Binding a helical surface of an Enterococcus intramembrane protease

The surface that our binder covers is mostly helical and largely hydrophobic, with a few polar and charged side chains among the oily ones. It belongs to a CPBP family intramembrane glutamic endopeptidase from Enterococcus, of which the sequence here may be one domain.

Target sequence: MVLLFLNSAFVEETIYRGYIEARLTGLFRNEHIASIVTAILFILAHYPVKWISSQQFNALTFPHILLLLTLHFTCSYTYRKSGSLWGSVLLHTCYNLANSLIIFI

Starting minibinder, 78 residues: HREEALKAYIKKMLDLNAELMAFVKEKFKTPPPDPKAPASSLSEETRKKRIADILEVVAFHKANREKKAAVLEEFKNS

Predicted starting complex, target first:
């Protein structure tokens, strides 16, 4: 399980911080605008397509979005300050583990 | 039985991550635009292509997450 959480965090950080945010920084020429746009894309990728048409459209949607935003901006800041994905990968892995454990509590 | 179901779940999830990384690896062949270069150094066509590539990666990741959700439901029902 821990290996799976680490692997998943590595993949997502590679995509969003390594690929998307880096390219958007060059295109917008503003790192803060790039991070905000990347946050929107990150949320869209995690948003279930069935959300609008399902019983799962409820009060839990907004807390989940807030958690994803917190994750994104924490990882984005860590990546920008360190110049390395490994800090953001570790933070993302910790988030995934904590999120999994909250379900069991 | 549950041990074999868990092993199959983990393997399927890792395989989906490998599929996603293989797709993204091809996209990394184009370097990011230099934010310090003049804006005129990129044609409008090139800018549109770079945006399209980003949206394609997001779409692929979203489809990948939907496959992962299906694998999770399969495991829950086993």
């Amino acid at each position: 399980m821990v290996l799976l959480f680490l692997n998943s965090a590595f993949v997502e950080e590679t995509i969003y911080r390594g690929y998307i945010e880096a390219r958007l920084t060059g295109l917008f020429r503003n790192e803060h605008i790039a991070s905000i746009v990347t946050a929107i894309l990150f949320i869209l990728a995690h948003y279930p397509v069935k959300w609008i048409s399902s019983q799962q459209f409820n009060a839990l949607t907004f807390p989940h979005i807030l958690l994803l935003l917190t994750l994104h901006f924490t990882c984005s800041y860590t990546y920008r300050k360190s110049g390395s994905l490994w800090g953001s990968v570790l933070l993302h892995t910790c988030y995934n583990l904590a999120n999994s454990l909250i379900i069991f509590i | 039985h549950r041990e074999e179901a868990l092993k199959a779940y983990i393997k399927k999830m890792l395989d989906l991550n490998a599929e996603l990384m293989a797709f993204v690896k091809e996209k990394f062949k184009t370097p990011p635009p230099d934010p310090k270069a003049p804006a005129s150094s990129l044609s409008e066509e090139t800018r549109k292509k770079r945006i399209a590539d980003i949206l394609e990666v997001v779409a692929f990741h979203k489809a990948n997450r939907e496959k992962k959700a299906a694998v999770l439901e399969e495991f829950k029902n086993s």

The binder's first helix runs along the target from Met1 to Tyr19. A loop crosses target Arg23, Gly26, Leu27 and Arg29, and the second helix returns toward target Glu12 and His46. Every structure here is predicted, and every verdict on binding is computed from those structures rather than measured. Each candidate is made from, and compared with, the working design, meaning the best so far. Mutations always refer to the binder.

We begin with F28Y, P32A and R50I. Binder Phe28, in the first helix, lies against target Thr14, Gly18 and Tyr19. Loop residue Pro32 meets target Arg23, and Arg50, in the second helix, meets target Leu27. This variant, modelled in complex with the target, is seemingly a stronger binder. Tyr28 keeps its neighbours and hydrogen bonds to their backbone, Ala32 adds target Ala22, and Ile50 adds target Arg23. Any of these could help, and all three enter the working design.

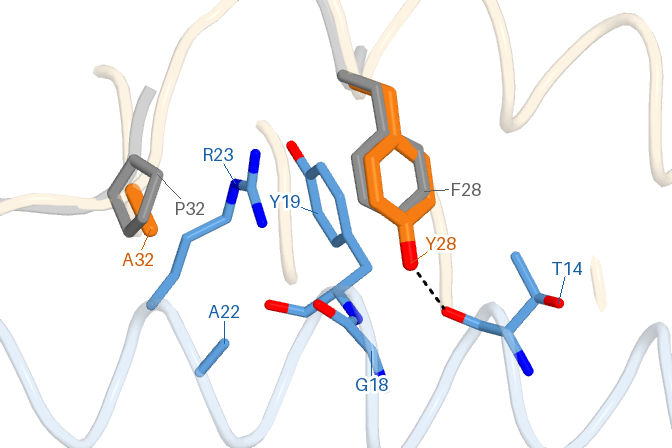
F28Y and P32A beside target Thr14, Gly18, Tyr19, Ala22 and Arg23, with old side chains gray, new ones orange and target residues blue. Only one of the repeated predictions is pictured each time, with dashes for its possible hydrogen bonds; a bond that most other predictions lack is treated as absent in the text.

Next come M13N, L20I and A63E. In the first helix, Met13 touches target Leu4 and Leu20 touches target Val11 and Ile15, while Ala63, in the second, has no lasting partner. The resulting binder is predicted to hold as tightly as the working design. Asn13 still reaches target Leu4, and Ile20 keeps only target Ile15, suggesting some slack here. The working design stands.

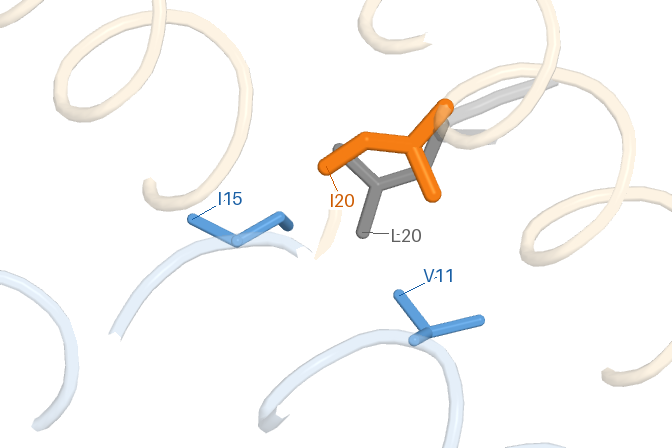
L20I with target Val11 and Ile15.

Now take L14Y and D53I. Binder Leu14 rests on target Leu4 and Asn7, and binder Asp53 grazes target Tyr19. What the pair does, basically, is reduce predicted binding. Tyr14 hydrogen bonds to the backbone of target Leu4, and Ile53 settles against target Tyr19, but binder Val57 loses that tyrosine. The new contacts may come at the expense of better existing packing.

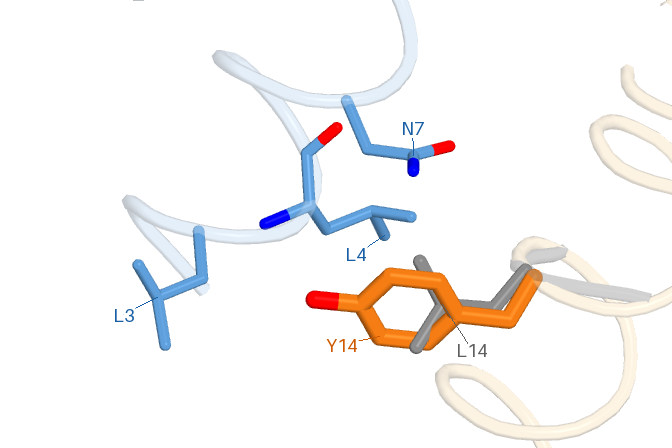
L14Y with target Leu3, Leu4 and Asn7.

A32P restores the loop proline and comes with A69M. Binder Ala32 touches target Ala22 and Arg23, while Ala69 just brushes target Val49. The modelled variant is seemingly no different as a binder. Pro32 touches only target Arg23, and binder Arg47 loses its hydrogen bond to the backbone of target Leu27. So alanine at 32 probably contributes little to the earlier gain.

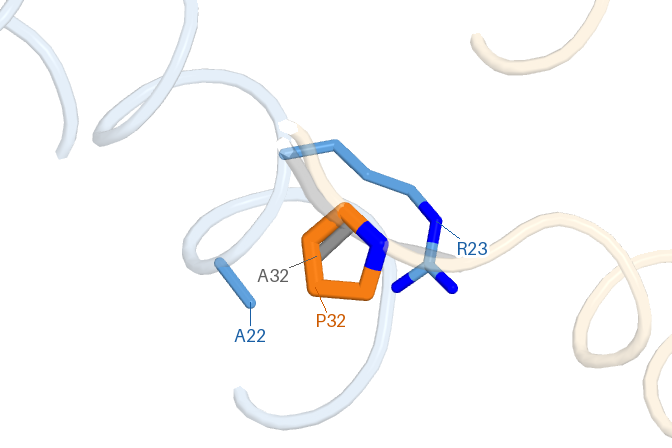
A32P with target Ala22 and Arg23.

Consider N17L, R47E and I51H. Binder Asn17 hydrogen bonds to target Asn7 and Ser8 and touches target Val11. Binder Arg47 bonds to the backbone of target Leu27, which binder Ile51 skims. When this trio is evaluated, it is predicted to bind more loosely than the working design. Leu17 touches target Asn7, and Glu47 and His51 touch target Leu27, but those hydrogen bonds vanish. The first helix also loses target Met1 and Leu4, so it may sit less snugly.

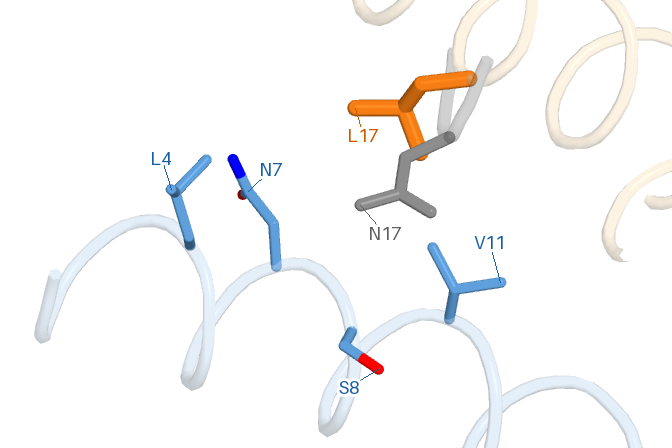
N17L with target Leu4, Asn7, Ser8 and Val11.

N17S shortens that same hydrogen-bonding asparagine, and R65F replaces a second-helix arginine that forms a salt bridge with target Glu12 and leans on target His46. What they do is leave predicted binding as it was. Ser17 keeps the bond to target Asn7, and Phe65 stays against target His46. Arg65 also lies near the target's positive Lys50, so relief of repulsion may offset the lost salt bridge.

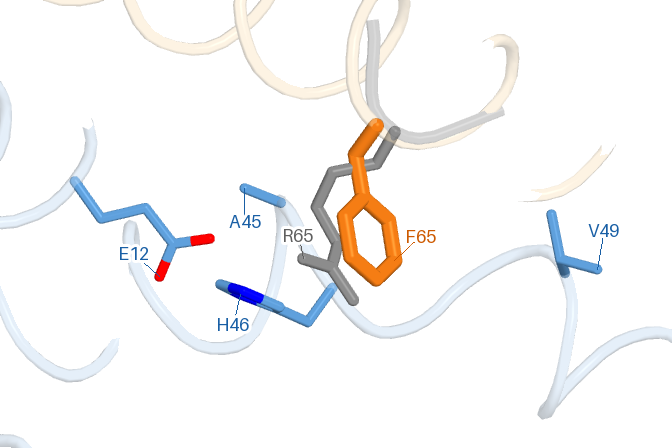
R65F with target Glu12, Ala45, His46 and Val49.

Another candidate joins N17S to L55M and E73T. Besides Asn17's bonds, this involves faint second-helix contacts, Leu55 with target Leu41 and Glu73 with target Ser53. Modelled in complex, the variant seems neither stronger nor weaker. Ser17 again bonds to target Asn7, and Met55 lies against target Leu41. The first helix gains some contacts and loses others, which may balance out.

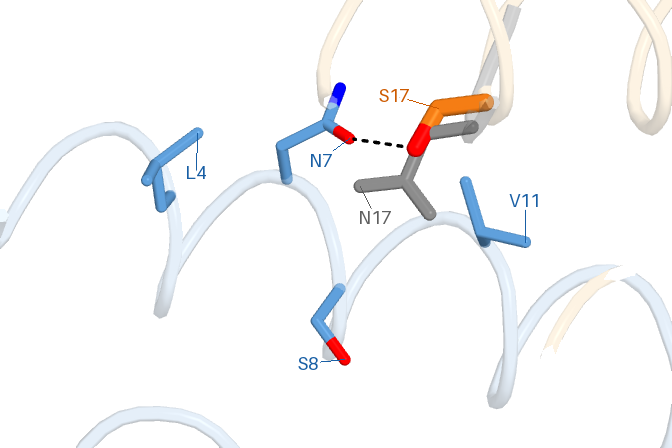
N17S with target Leu4, Asn7, Ser8 and Val11.

Turn to L14V, I50V and R65F. Binder Leu14 touches target Leu4 and Asn7, Ile50 touches target Arg23 and Leu27, and Arg65 pairs with target Glu12. The resulting binder is expected to be as tight as the working design. Val14 hardly reaches the target, Val50 keeps both partners, and Phe65 covers target His46 and Val49, perhaps compensating for the losses.

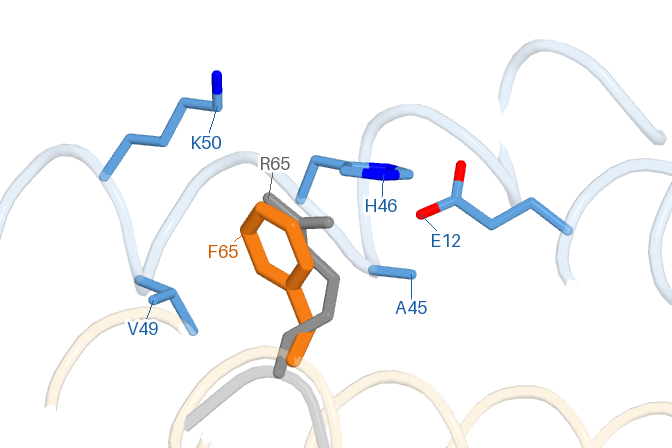
R65F with target Glu12, Ala45, His46, Val49 and Lys50.

Now we have Y28T, P33D and L42F. Binder Tyr28 spans target Thr14, Gly18 and Tyr19. In the loop, Pro33 lies over target Arg23, Gly26 and Leu27, and Leu42 grazes that leucine. What these mutations do, basically, is reduce computed binding. Thr28 retains only target Tyr19, Asp33 scarcely meets target Arg23, and Phe42 finds no stable contact. Lost packing is the likely cause, though we cannot apportion it.

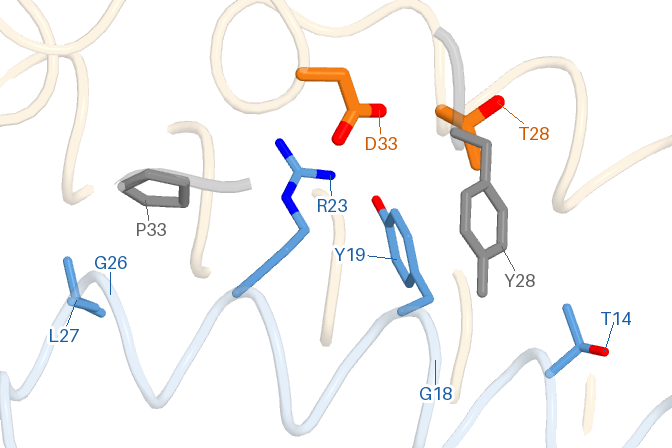
Y28T and P33D with target Thr14, Gly18, Tyr19, Arg23, Gly26 and Leu27.

Y28S changes the same tyrosine, alongside V24F and E66I. Binder Val24 touches target Ile15, and Glu66 brushes target Pro48 and Val49. The modelled variant is seemingly a weaker binder. Phe24 spreads across target Thr14, Ile15 and Tyr19, Ile66 stays marginal, and Ser28 touches only target Tyr19, without the backbone bonds. A ring at 24 apparently cannot make up for a small residue at 28, or is itself too bulky.

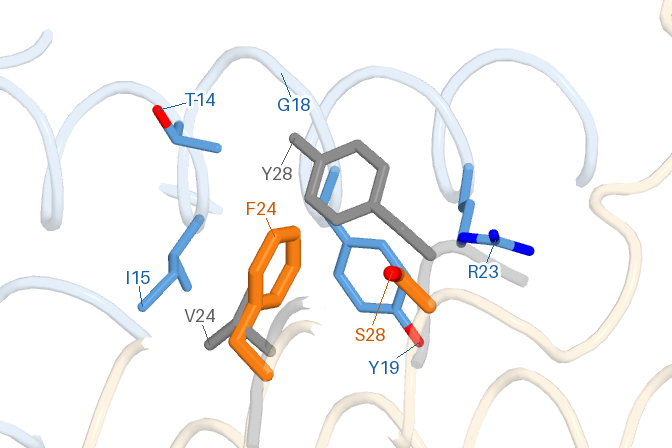
Y28S and V24F with target Thr14, Ile15, Gly18, Tyr19 and Arg23.

N17S returns with K27M, which replaces a first-helix lysine lying against target Tyr19. On evaluation, the pair is predicted to bind as tightly as the working design. Ser17 bonds to target Asn7, and Met27 keeps the tyrosine contact, suggesting that the lysine serves through its carbon chain more than its charge.

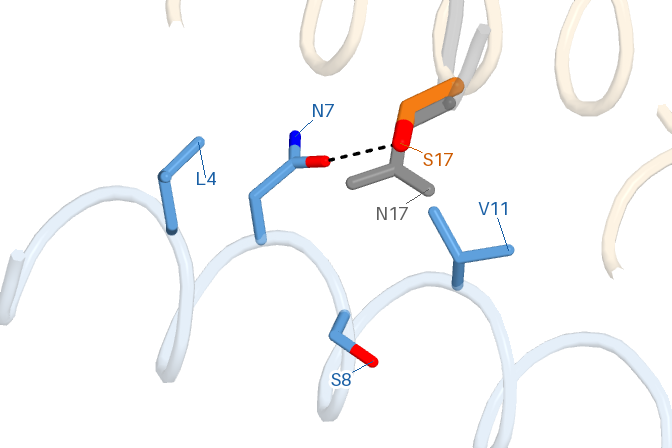
N17S beside target Leu4, Asn7, Ser8 and Val11.

V57F and E73L both fall in the second helix, where Val57 sits against target Ile15 and Tyr19 and Glu73 skims target Ser53. Their effect is to reduce predicted binding. Phe57 keeps both partners and Leu73 has none, but binder Met21 loses target Thr14 and binder Ala32 loses target Ala22. The larger ring plausibly pushes other parts of the binder out of place.

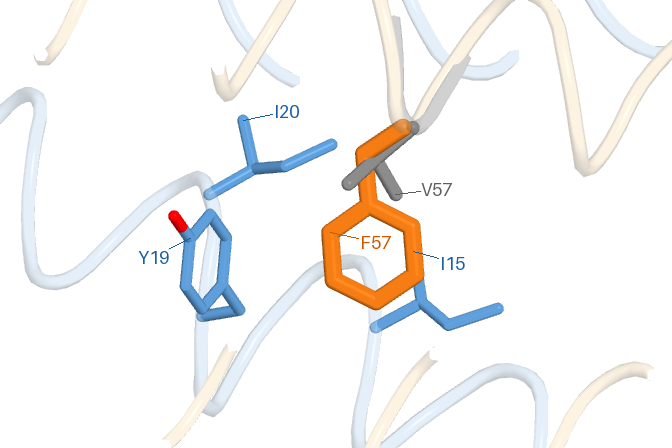
V57F with target Ile15, Tyr19 and Ile20.

With K62A and E66A we change binder Lys62, which touches target Leu44, Ala45 and Pro48, and Glu66, at the edge of target Pro48 and Val49. In the modelled complex, the variant is seemingly no different as a binder. Ala62 keeps only target Ala45, and Ala66 remains peripheral, so both long side chains appear dispensable.

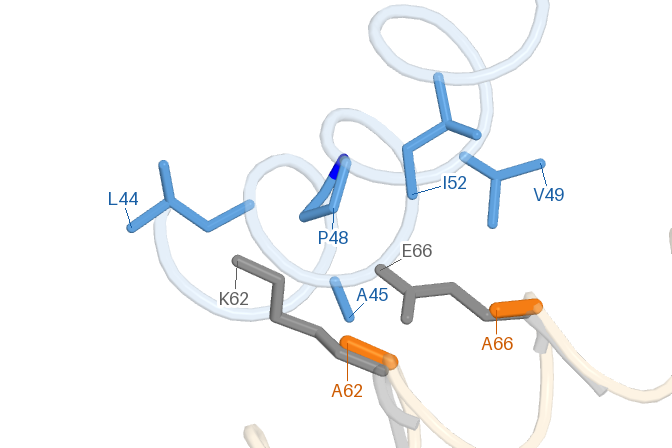
K62A and E66A with target Leu44, Ala45, Pro48, Val49 and Ile52.

Next are L14Q and R47H. Binder Leu14 meets target Leu4 and Asn7, and Arg47 both touches and hydrogen bonds to target Leu27. The resulting binder is computed to be as tight as the working design. Gln14 only grazes target Leu4, and His47 touches target Leu27 without the bond. Neither original side chain looks essential.

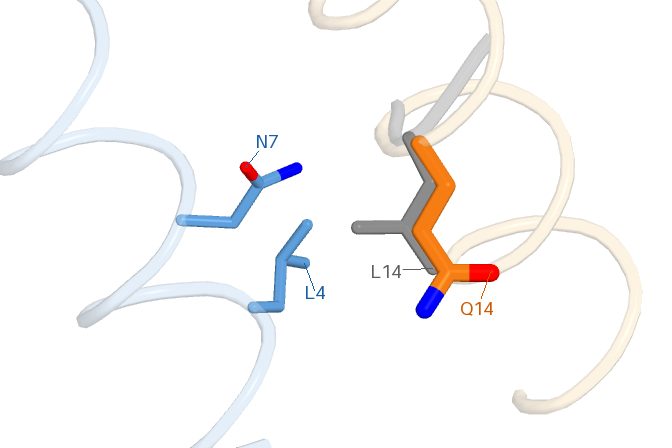
L14Q with target Leu4 and Asn7.

Now consider Y28L and A32P. Binder Tyr28 bonds to the backbone of target Thr14, Gly18 and Tyr19, and Ala32 touches target Ala22 and Arg23. What the pair does, basically, is leave predicted binding unchanged. Pro32 keeps both partners, while Leu28 touches only target Tyr19. Threonine and serine make that same contact in weaker candidates, so leucine's greater hydrophobic bulk may matter, or their companion mutations may be responsible.

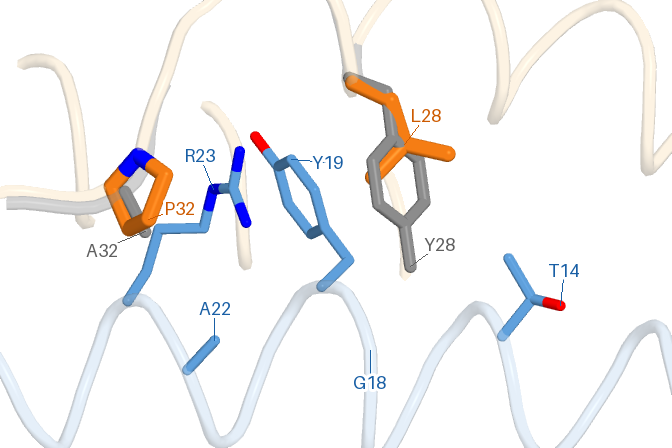
Y28L and A32P with target Thr14, Gly18, Tyr19, Ala22 and Arg23.

L20M, L55I and R65I arrive together. Binder Leu20 covers target Val11 and Ile15, Leu55 brushes target Leu41, and Arg65 engages target Glu12 and His46. Modelled with the target, this variant seems to bind about equally well. Met20 keeps both partners, Ile55 has none, and Ile65 rests on target Ala45 and His46. Again, nonpolar contact may stand in for the salt bridge.

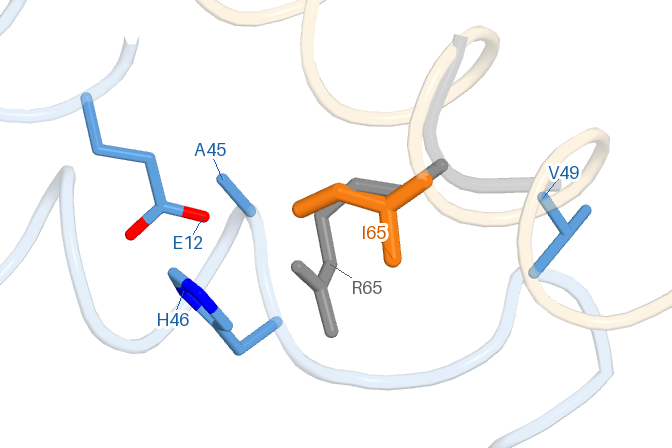
R65I with target Glu12, Ala45, His46 and Val49.

Take T30D and R47M. Loop residue Thr30 hydrogen bonds through its backbone to target Arg23, and binder Arg47 bonds to target Leu27. The resulting binder is predicted to match the working design. Asp30 preserves the backbone bond, which presumably needs no particular side chain, and Met47 retains just the nonpolar contact with target Leu27.

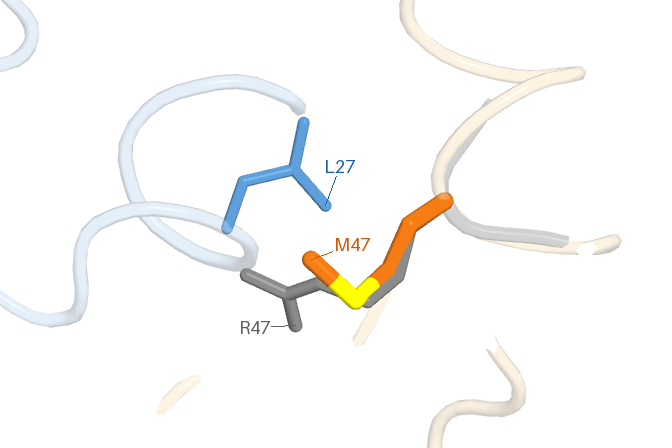
R47M with target Leu27.

M21F and I50L exchange hydrophobic residues. Binder Met21 touches target Phe10, Val11 and Thr14, and Ile50 touches target Arg23 and Leu27. What they do is leave computed binding where it was. Phe21 and Leu50 keep all those partners, so both sites seem to accept more than one shape.

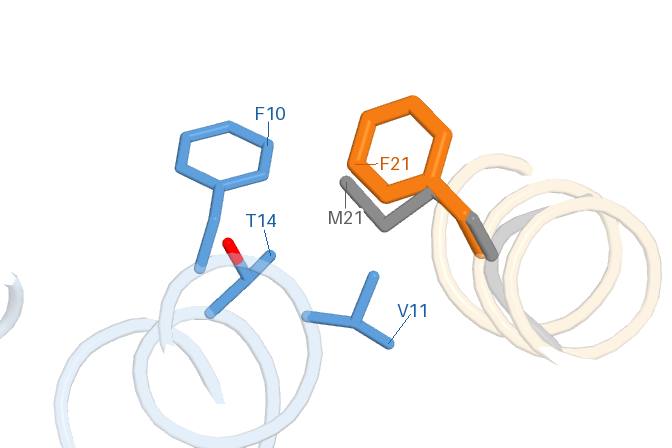
M21F with target Phe10, Val11 and Thr14.

Now take H1S and L42I. Binder His1 has no lasting contact with the target, and loop residue Leu42 only grazes target Leu27. This variant, modelled in complex with the target, is seemingly a far stronger binder. Ile42 now rests against target Leu27, Ser1 stays clear, and binder Met21 loses target Val11. Better loop packing is a plausible reason, but neither mutation is tested alone, and the contacts hardly explain so large a gain. Both are carried forward.

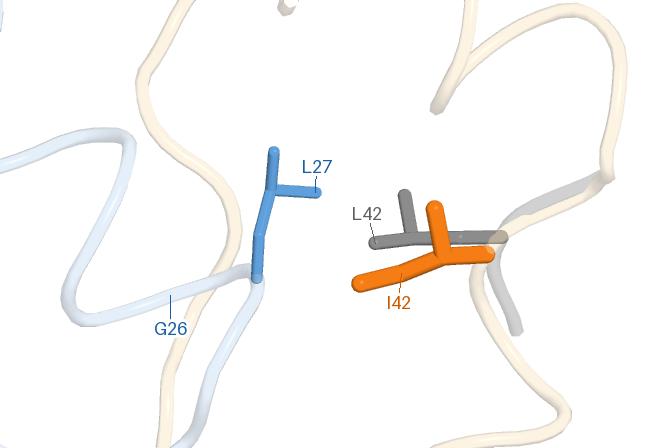
L42I with target Gly26 and Leu27.

The best design overall therefore carries H1S, F28Y, P32A, L42I and R50I. Its interface is modelled with confidence, and it is predicted to bind far better than the starting design.

Final sequence: SREEALKAYIKKMLDLNAELMAFVKEKYKTPAPDPKAPASSISEETRKKIIADILEVVAFHKANREKKAAVLEEFKNS

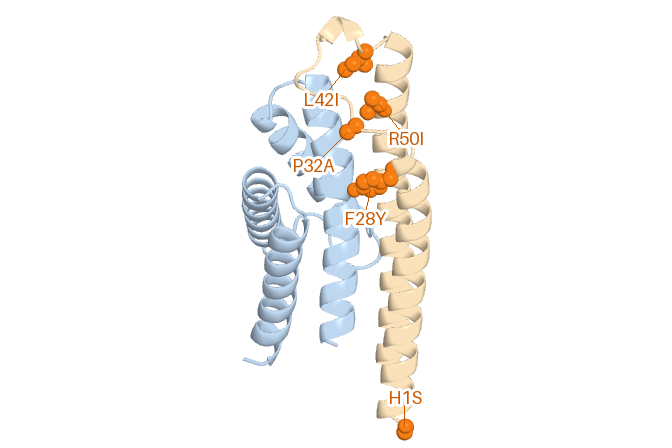
The final complex, with the target pale blue, the binder pale orange and side chains that differ from the start as orange spheres.

What does this target want? The predictions favor hydrophobic cover around target Leu27, supplied by binder Pro33, Ile42, Ile50 and Ile51, with valine or leucine also accepted at 50. Along target Thr14, Ile15 and Tyr19, they favor compact valines at binder positions 24 and 57, methionine or phenylalanine at 21, and a substantial side chain at 28, either tyrosine or leucine. Facing target Asn7, they favor a small hydrogen-bonding residue at 17, asparagine or serine. Binder Ile54, Val58 and His61, which hydrogen bonds to target Tyr16, also line the interface but are never varied. Binder positions 27, 62 and 65 can give up their charge, and 47 accepts histidine or methionine.

The predictions lean against serine or threonine at binder position 28, aspartate at 33, leucine at 17, and aromatic rings at 14, 24, 42 or 57. Each of these appears only in company with other mutations, so each warning remains an inference.